Designing a minibinder against a CinA-like protein

The target is a CinA-like protein from a bioreactor metagenome.

Target sequence: METTVGQDLLNKKLSLALAESCTGGLITSRLTDIPGSSNYLCGSIVCYSNEVKIQQIGVDRDIIREHGAVSQETAIAMAIGIRQKFKTSIGVGVTGIAGPGGATSEKPVGLVYLAIDGPSGHQCYKHQFIGHRTEIKFRASQAALDMIRHYVHGLTLQEDI

Starting binder: DVSDEFWDFYQDFLERFGEDEDPYYYIYGPGFDLASVDNPELLAAYREFERRQDRLWRAWAAR

The two are predicted to dock like this:
């Protein structure tokens, strides 16, 4: 998946930045395992605390207050914020609950929001993953790579018009 | 190798059933229930996706 996502980004001349929370940098690490990823990958921020999301990514404090750090609204704000900060074609935001703690009655362990922002606007996907902490992180990283693939394949290239 | 097998399965899945049935967006989405899948071929393919995801995870965790 990593190789194909990288190839698609390079072929369409798209750059990427990521804001990772519950995945802890795993998506970025998997991409950088592939030689040549620096040709599309600008960088990423592991924004594990609410203050890092606010101060470094630019997530509105009121979004976190109203919806929580694990929410569609926060994930979208993370994707938009990292894209603007790094001036990339595409931004990805990932926030969720890998466990074993951090769950509430309304937000169980395995809940993850994946967001992407780019030339055709933003999308956000709500997932409920199974497994232990490290398995949830891995499954979320798989789904994030697929989200990038899907988004890039859906773009109408300006250069093709 | 397990990664290549998963990728081949996943690409074949999307070709056979289309992007609207993408297991990453469908079976892990809110309110999804495998028992509600009416198409027996699609149900079998979703169960195979789960088995291959679990194999991929175990291979990754063992490194």
């Amino acid at each position: 998946m990593e190789t194909t996502v990288g190839q698609d980004l390079l072929n369409k001349k798209l750059s990427l930045a990521l804001a990772e929370s519950c995945t802890g940098g795993l998506i970025t690490s998997r991409l950088t395992d592939i030689p040549g990823s620096s040709n599309y990958l600008c960088g990423s921020i592991v924004c594990y605390s609410n203050e890092v999301k606010i101060q470094q990514i630019g997530v509105d404090r009121d979004i976190i207050r109203e919806h929580g750090a694990v929410s569609q609204e926060t994930a979208i704000a993370m994707a938009i914020g990292i894209r603007q900060k790094f001036k990339t074609s595409i931004g990805v935001g990932v926030t969720g609950i890998a466990g074993p703690g951090g769950a509430t009655s309304e937000k169980p362990v395995g809940l993850v929001y994946l967001a992407i922002d780019g030339p055709s606007g933003h999308q956000c996907y709500k997932h409920q993953f199974i497994g232990h902490r490290t398995e949830i992180k891995f499954r979320a990283s798989q789904a994030a790579l697929d989200m990038i693939r899907h988004y890039v394949h859906g773009l109408t290239l300006q250069e093709d018009i | 190798d397990v990664s290549d097998e998963f990728w081949d399965f996943y690409q074949d899945f999307l070709e056979r059933f289309g992007e609207d049935e993408d297991p990453y967006y469908y079976i892990y989405g809110p309110g999804f229930d495998l028992a509600s899948v009416d198409n027996p071929e699609l149900l079998a393919a979703y169960r195979e996706f789960e088995r291959r995801q679990d194999r991929l995870w175990r291979a990754w965790a063992a490194r």

All structures here are computed, and every binding outcome is inferred from them rather than measured.

Q: Is predicted binding lower or higher after the binder substitutions L14I, Y28F and Q53W?

A: Lower, so the starting design remains the running best. In that design, binder Y28 in helix 2 pairs its backbone with that of target Q128, rests on F129 and hydrogen bonds to R139. Binder L14 only grazes target R149, and binder Q53 only grazes R139 and Q142. The mutant cannot be placed reliably on the target. Removing the tyrosine hydroxyl may cost the bond to R139, but any of the substitutions could be responsible.

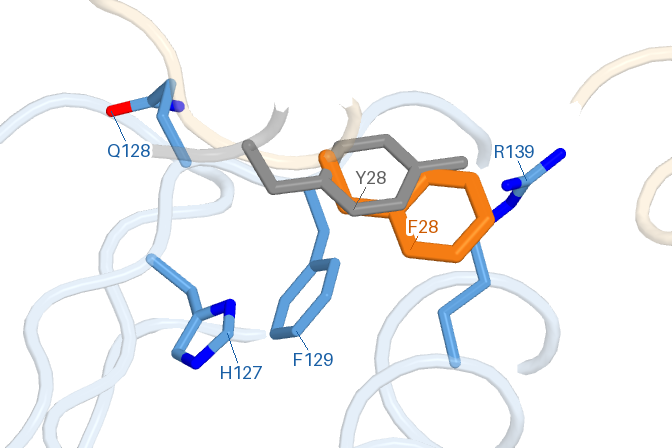
Y28F laid onto the earlier pose, with the old side chain in gray, the new one in orange, and target H127, Q128, F129 and R139 in blue. Throughout, dashed lines are the polar contacts of just the one model drawn; the text follows the consensus of the predictions, so the two can differ.

Q: After E19A, how well is this binder expected to bind?

A: Probably less well than before, and E19 stays. From a binder loop, this glutamate forms a salt bridge with target R149 and both hydrogen bonds to and lies against H150. Alanine has neither the charge nor the reach for that, which plausibly explains the loss, though the mutant's own contacts are uncertain.

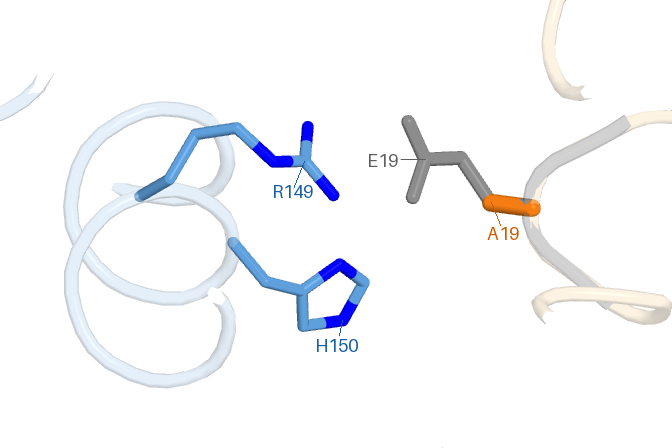
E19A laid onto the earlier pose, beside target R149 and H150.

Q: Do L14E, E19Q and Y28H make the association less stable?

A: Yes, the modelled association becomes less stable, and the set is dropped. No dependable arrangement of the complex emerges. Glutamine at binder position 19 lacks the charge that pairs with target R149, histidine at 28 is shorter than the tyrosine that reaches target R139, and glutamate at 14 replaces a hydrophobic residue at the interface's edge. Their effects cannot be separated here.

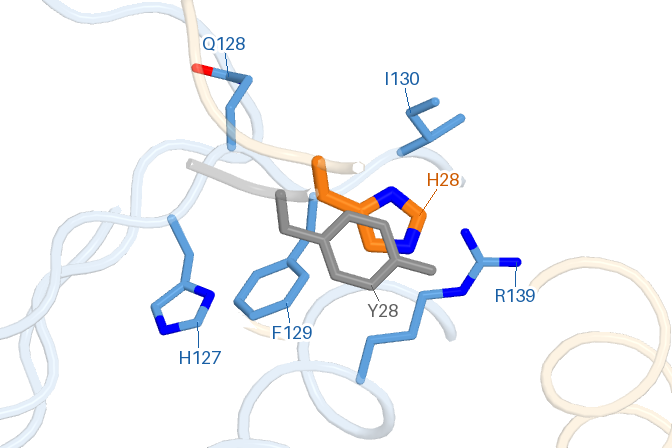
Y28H with target H127, Q128, F129, I130 and R139.

Q: Is W57E likely to hurt the interaction with the target?

A: Yes, it is predicted to hurt, so W57 is kept. This tryptophan in binder helix 3 lies across target T134, E135 and F138. Glutamate removes the broad ring and would bring a negative charge near E135. Repulsion is a reasonable inference, although there is no trustworthy model of the mutant complex to show it.

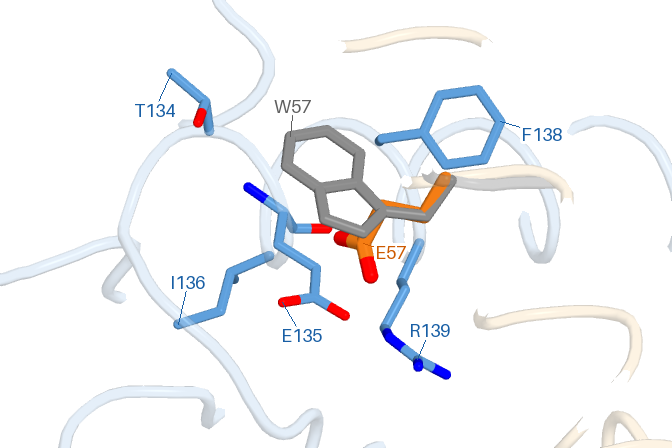
W57E laid onto the earlier pose, near target T134, E135, F138 and R139.

Q: How should the L56A mutant rank against the running best?

A: Below it in predicted binding, and L56 stays. Binder L56, also in helix 3, sits against the ring of target F138. Alanine probably falls short of that hydrophobic contact, but where this mutant sits on the target is unresolved.

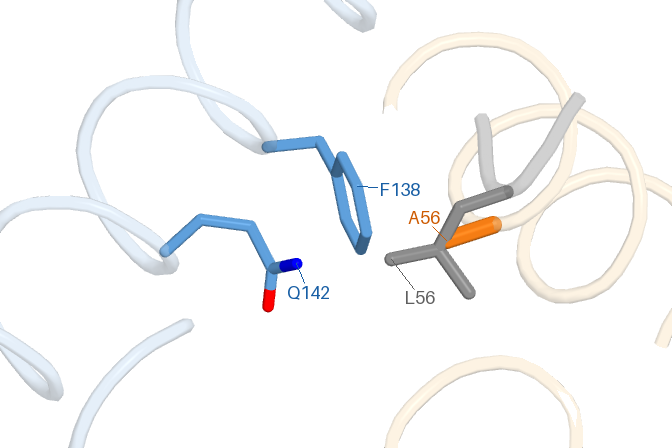
L56A with target F138 and Q142.

Q: If Y24K, Y25M and L56E go into the binder, is the complex more or less stable?

A: Less stable, by prediction, and none is carried forward. In helix 2, binder Y24 covers target Q142, A143 and D146, with a hydrogen bond to Q142 and a backbone hydrogen bond to H127. Binder Y25 leans on target Y125. The mutant, which has no convincing placement, gives up both rings and puts a charge where leucine meets target F138. Lost hydrophobic packing is a likely cause, at any of these sites.

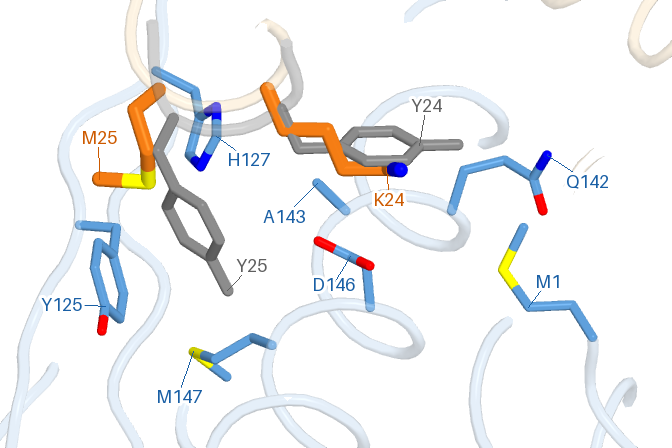
Y24K and Y25M with target residues including Y125, H127, Q142, A143 and D146.

Q: Is computed binding lower or higher after Q11M, E50Q and D54Y?

A: Lower, leaving the running best unchanged. Binder Q11 only brushes target R149, binder E50 brushes I130 and R139, and binder D54 sits near the like charge of target E135. Removing that repulsion looks helpful on paper, yet the mutant finds no clear position on the target. The contacts do not explain this result.

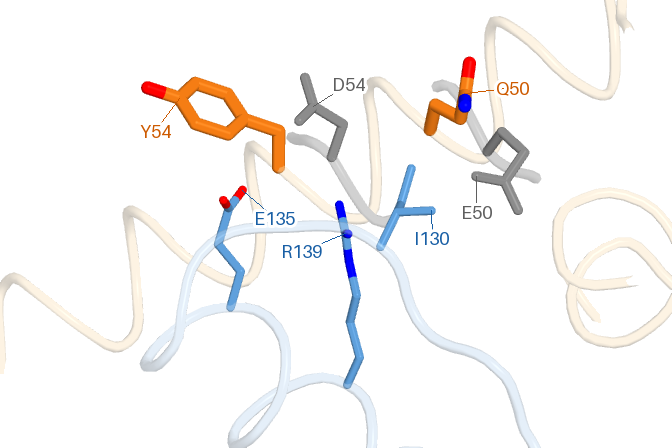
D54Y and E50Q with target I130, E135 and R139.

Q: After Y28H alone, how well is the binder expected to bind?

A: Probably less well than before, so Y28 remains. This time the loss belongs to a single position. The mutant complex is too uncertain to inspect, but histidine's smaller ring probably cannot both cover target F129 and reach R139 as tyrosine does.

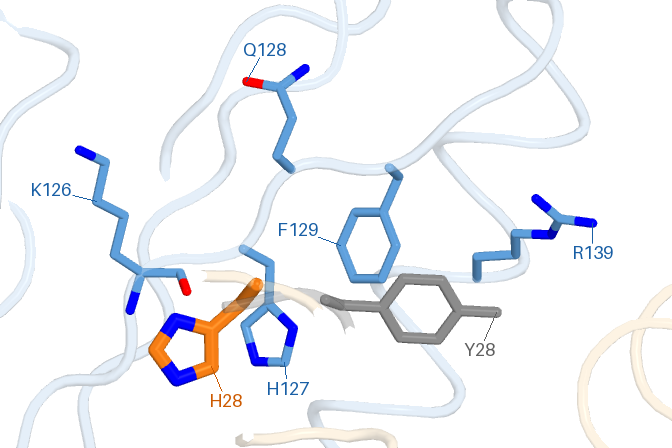
Y28H with target K126, H127, Q128, F129 and R139.

Q: Does D22N make the association less stable?

A: No, the predicted association becomes far more stable, and this mutant is the new running best. In its loop, binder D22 forms a salt bridge with target R149 but also lies close to the negative D146. Asparagine has nearly the same shape and no charge. It gives up the salt bridge and hydrogen bonds to D146. Turning a repulsion into a hydrogen bond appears to be worth much more than the lost ion pair.

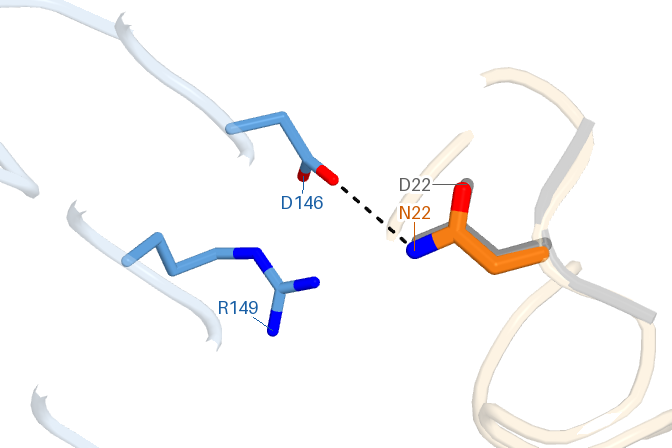
D22N with target D146 and R149.

Q: Is W57A likely to hurt the interaction?

A: No, the modelled interaction stays about the same, and the running best keeps W57. The tryptophan covers target T134, E135 and F138, while alanine touches E135 and R139. Elsewhere, binder Y24 loses its hydrogen bond to target Q142, and binder W60 loses contact with target R30. The large ring seems dispensable here. That suggests charge is the trouble with W57E, although that mutant also lacks D22N.

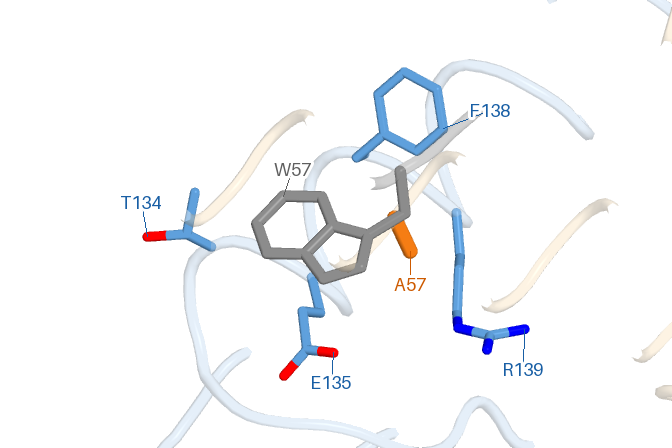
W57A with target T134, E135, F138 and R139.

Q: How should a mutant with Q11F, E50L and Q53D rank against the running best?

A: Above it in predicted binding, and all three substitutions are carried forward. In helix 1, binder Q11 has no lasting target contact, whereas F11 lies against target M1 and R149. In helix 3, binder Q53 trades a hydrogen bond to target Q142 for packing and a salt bridge between D53 and target R139. The salt bridges that binder E50 and D54 make with R139 in the D22N design disappear, and L50 makes no steady contact. Binder Y28 also gains packing on R139 and a backbone hydrogen bond to target H127. The new ring, the relocated charge or both may account for the gain.

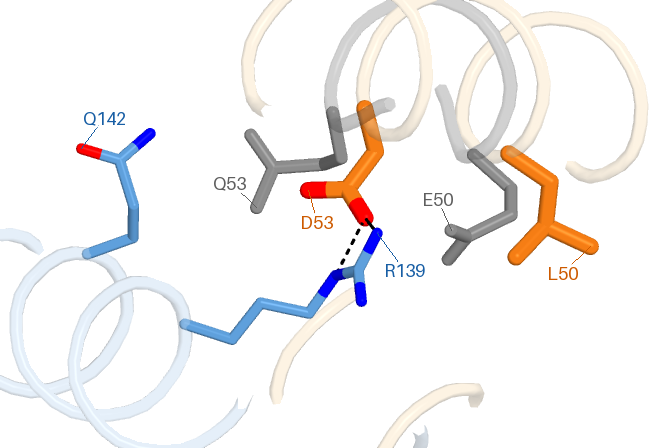
Q53D and E50L with target R139 and Q142.

Q: If Y25Q goes into the binder, is the complex more or less stable?

A: About equally stable in the prediction, and Y25 is retained. The binder tyrosine touches target Y125 and H150 and hydrogen bonds to H150. Glutamine keeps only the contact with Y125, so the link from this position to H150 seems to add little.

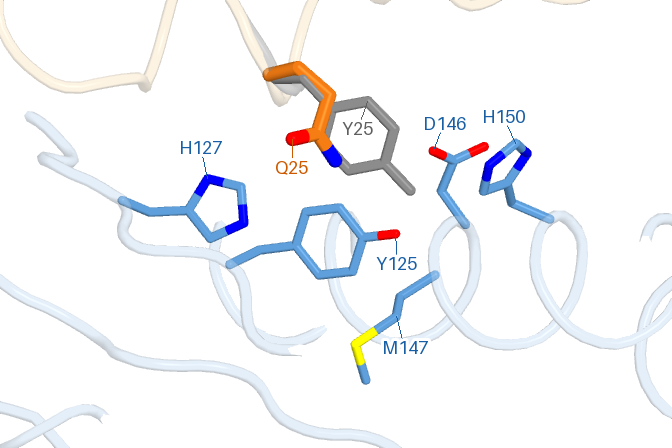
Y25Q with target Y125, H127, D146, M147 and H150.

Q: Is predicted binding lower or higher after Y28I?

A: Much lower, and Y28 stays. In the running best, binder Y28 makes backbone hydrogen bonds with target H127 and Q128, lies against F129 and R139, and hydrogen bonds to R139. With isoleucine, no reliable complex is found. A short, branched side chain offers neither ring nor hydroxyl. Together with Y28H, this suggests that the site depends on tyrosine's shape and reach.

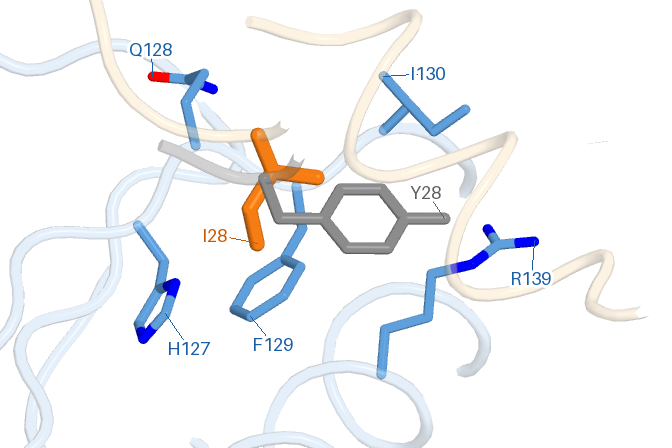
Y28I laid onto the earlier pose, with target H127, Q128, F129, I130 and R139.

Q: After E19L, Y24N and Y28H, how well is the binder expected to bind?

A: Probably far less well than before, and the set is discarded. The binder shifts on the target. L19 loses glutamate's contacts with target R149 and H150, N24 loses tyrosine's hold on target H127, Q142, A143 and D146, and H28 merely skims target Q128. Binder N22 and Y25 also lose their hydrogen bonds to the target, while binder W7 gains contact with target D146. Changing several anchors at once seems to dislodge their neighbors too.

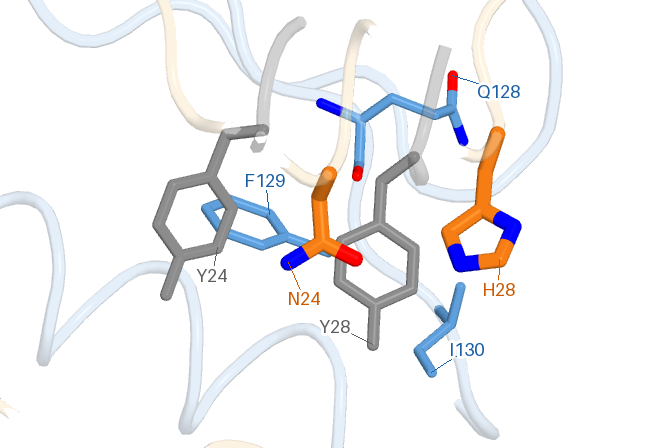
Y24N and Y28H near target Q128, F129 and I130, with the old binder laid onto the new pose.

Q: Does L56E on its own make the association less stable?

A: Yes, the computed association becomes less stable, so leucine remains. Binder L56 rests on target F138, which glutamate hardly reaches. Binder Y28 also loses its backbone hydrogen bond to target H127, and binder D1 comes near the like charge of target D33. As with L56A, poorer hydrophobic contact with F138 is a plausible cause.

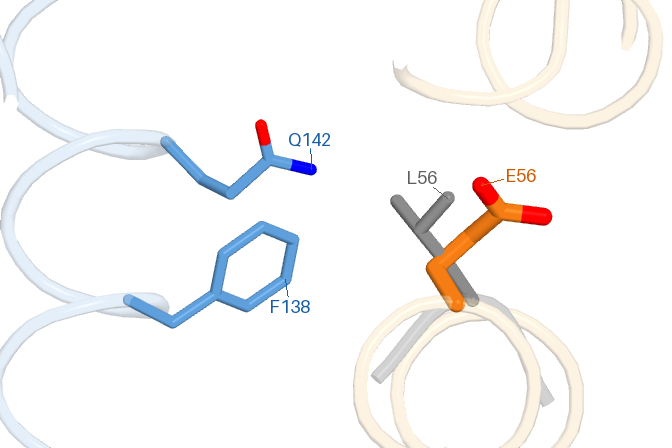
L56E with target F138 and Q142.

Q: Are W7E, Y10R and L56S likely to hurt the interaction?

A: No, the predicted interaction stays about the same, and the running best is unchanged. In helix 1, binder W7 lies on target M1 and Q142, whereas E7 hydrogen bonds to the M1 backbone and to target T4. Binder R10 touches M1 in place of tyrosine's packing and hydrogen bond with target D146. Binder S56 only grazes target F138 and Q142, and Y28 loses its backbone bond to target H127. The new contacts may offset a loss at position 56, but no substitution is isolated.

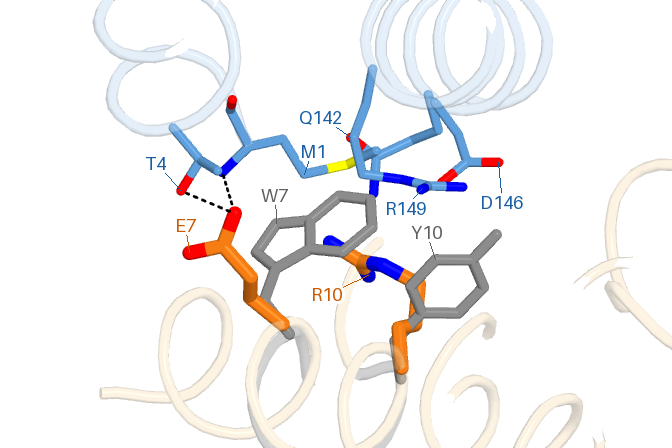
W7E and Y10R with target M1, T4, Q142, D146 and R149.

Q: How should a mutant with W7A, L14Y and E19Y rank against the running best?

A: Far below it in modelled binding, and it is set aside. Binder A7 still touches target M1 but not Q142, and Y14 has no steady contact where leucine grazes target R149. Binder Y19 lies on target Y125 and H150 but gives up the salt bridge to R149. Binder Y10 loses its hydrogen bond to target D146, and Y25 lets go of H150. New contacts from binder S3, Y28 and L56 to target M1, I130 and Q142, respectively, evidently do not compensate. The missing salt bridge fits the E19A result, though the other substitutions may contribute.

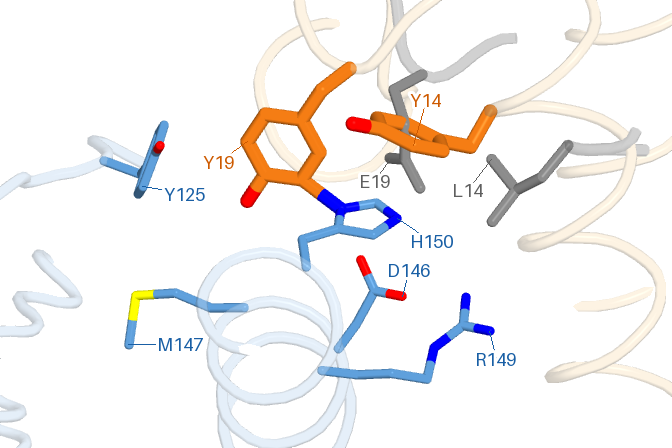
E19Y and L14Y with target Y125, D146, M147, R149 and H150.

Q: If S3E, Y10H and L56M go into the binder, is the complex more or less stable?

A: More stable, by prediction, and this becomes the running best. Binder H10 keeps tyrosine's packing and hydrogen bond with target D146, and M56 keeps leucine's contact with target F138. Binder E3 comes near the like charge of target E2, where serine has no steady contact, and binder Y28 gains contact with target I130. Histidine or the flexible methionine may fit more comfortably, but the contacts offer no clear explanation.

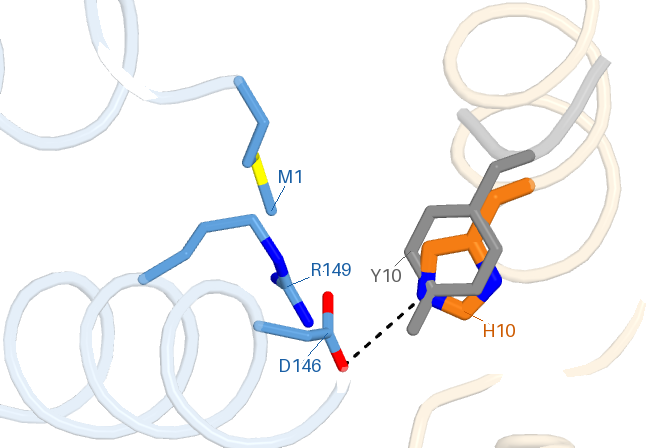
Y10H with target M1, D146 and R149.

Q: Is predicted binding lower or higher after Y26V?

A: Higher, and the substitution is kept. Neither tyrosine nor valine at this position in binder helix 2 makes a lasting contact with the target, so the contacts do not explain the gain. An indirect effect on nearby binder Y24, Y25 and Y28 is possible, but that is conjecture.

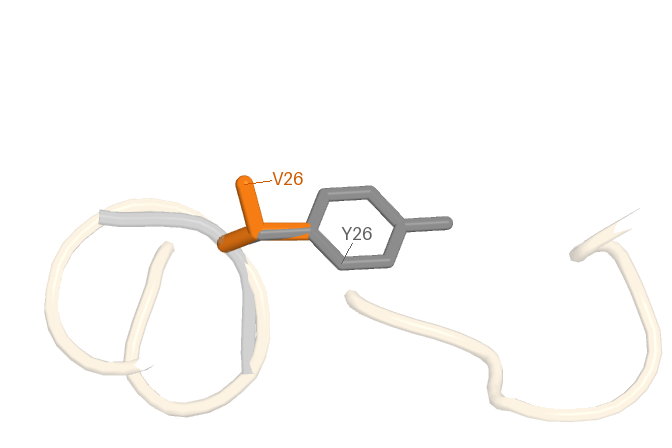
Y26V, with no target residue close enough to be drawn.

The best design overall carries S3E, Y10H, Q11F, D22N, Y26V, E50L, Q53D and L56M. Its predicted binding is far better than that of the starting design, and its interface is modelled with confidence.

Final binder: DVEDEFWDFHFDFLERFGEDENPYYVIYGPGFDLASVDNPELLAAYREFLRRDDRMWRAWAAR

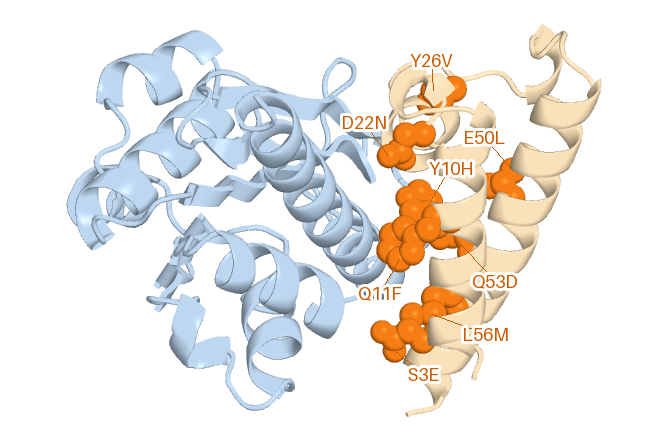
The whole final complex, with the target in pale blue, the binder in pale orange and the side chains that differ from the start as orange spheres.

What, then, does this target want from a binder? The predictions most clearly favor tyrosine at binder position 28, where the backbone bonds to target H127 and Q128 and the side chain meets F129, I130 and R139. They also favor a neutral hydrogen bond donor, asparagine, at 22 beside target D146, and glutamate at 19 to pair with target R149. A sizeable hydrophobic side chain, leucine or methionine, suits position 56 against target F138, and valine is preferred to tyrosine at 26, away from direct contact.

With less certainty, because they change only in groups, the predictions favor tyrosine at binder position 24 over target Q142, A143 and D146, phenylalanine at 11 against target M1 and R149, aspartate at 53 facing target R139, and a hydrogen bonding ring at 10 beside D146. Binder positions 25 and 57 look more forgiving, accepting glutamine and alanine respectively.

The predictions argue against replacing binder Y28, removing the charge at 19, putting an acid at 22, 56 or 57, and trimming 56 to alanine on its own.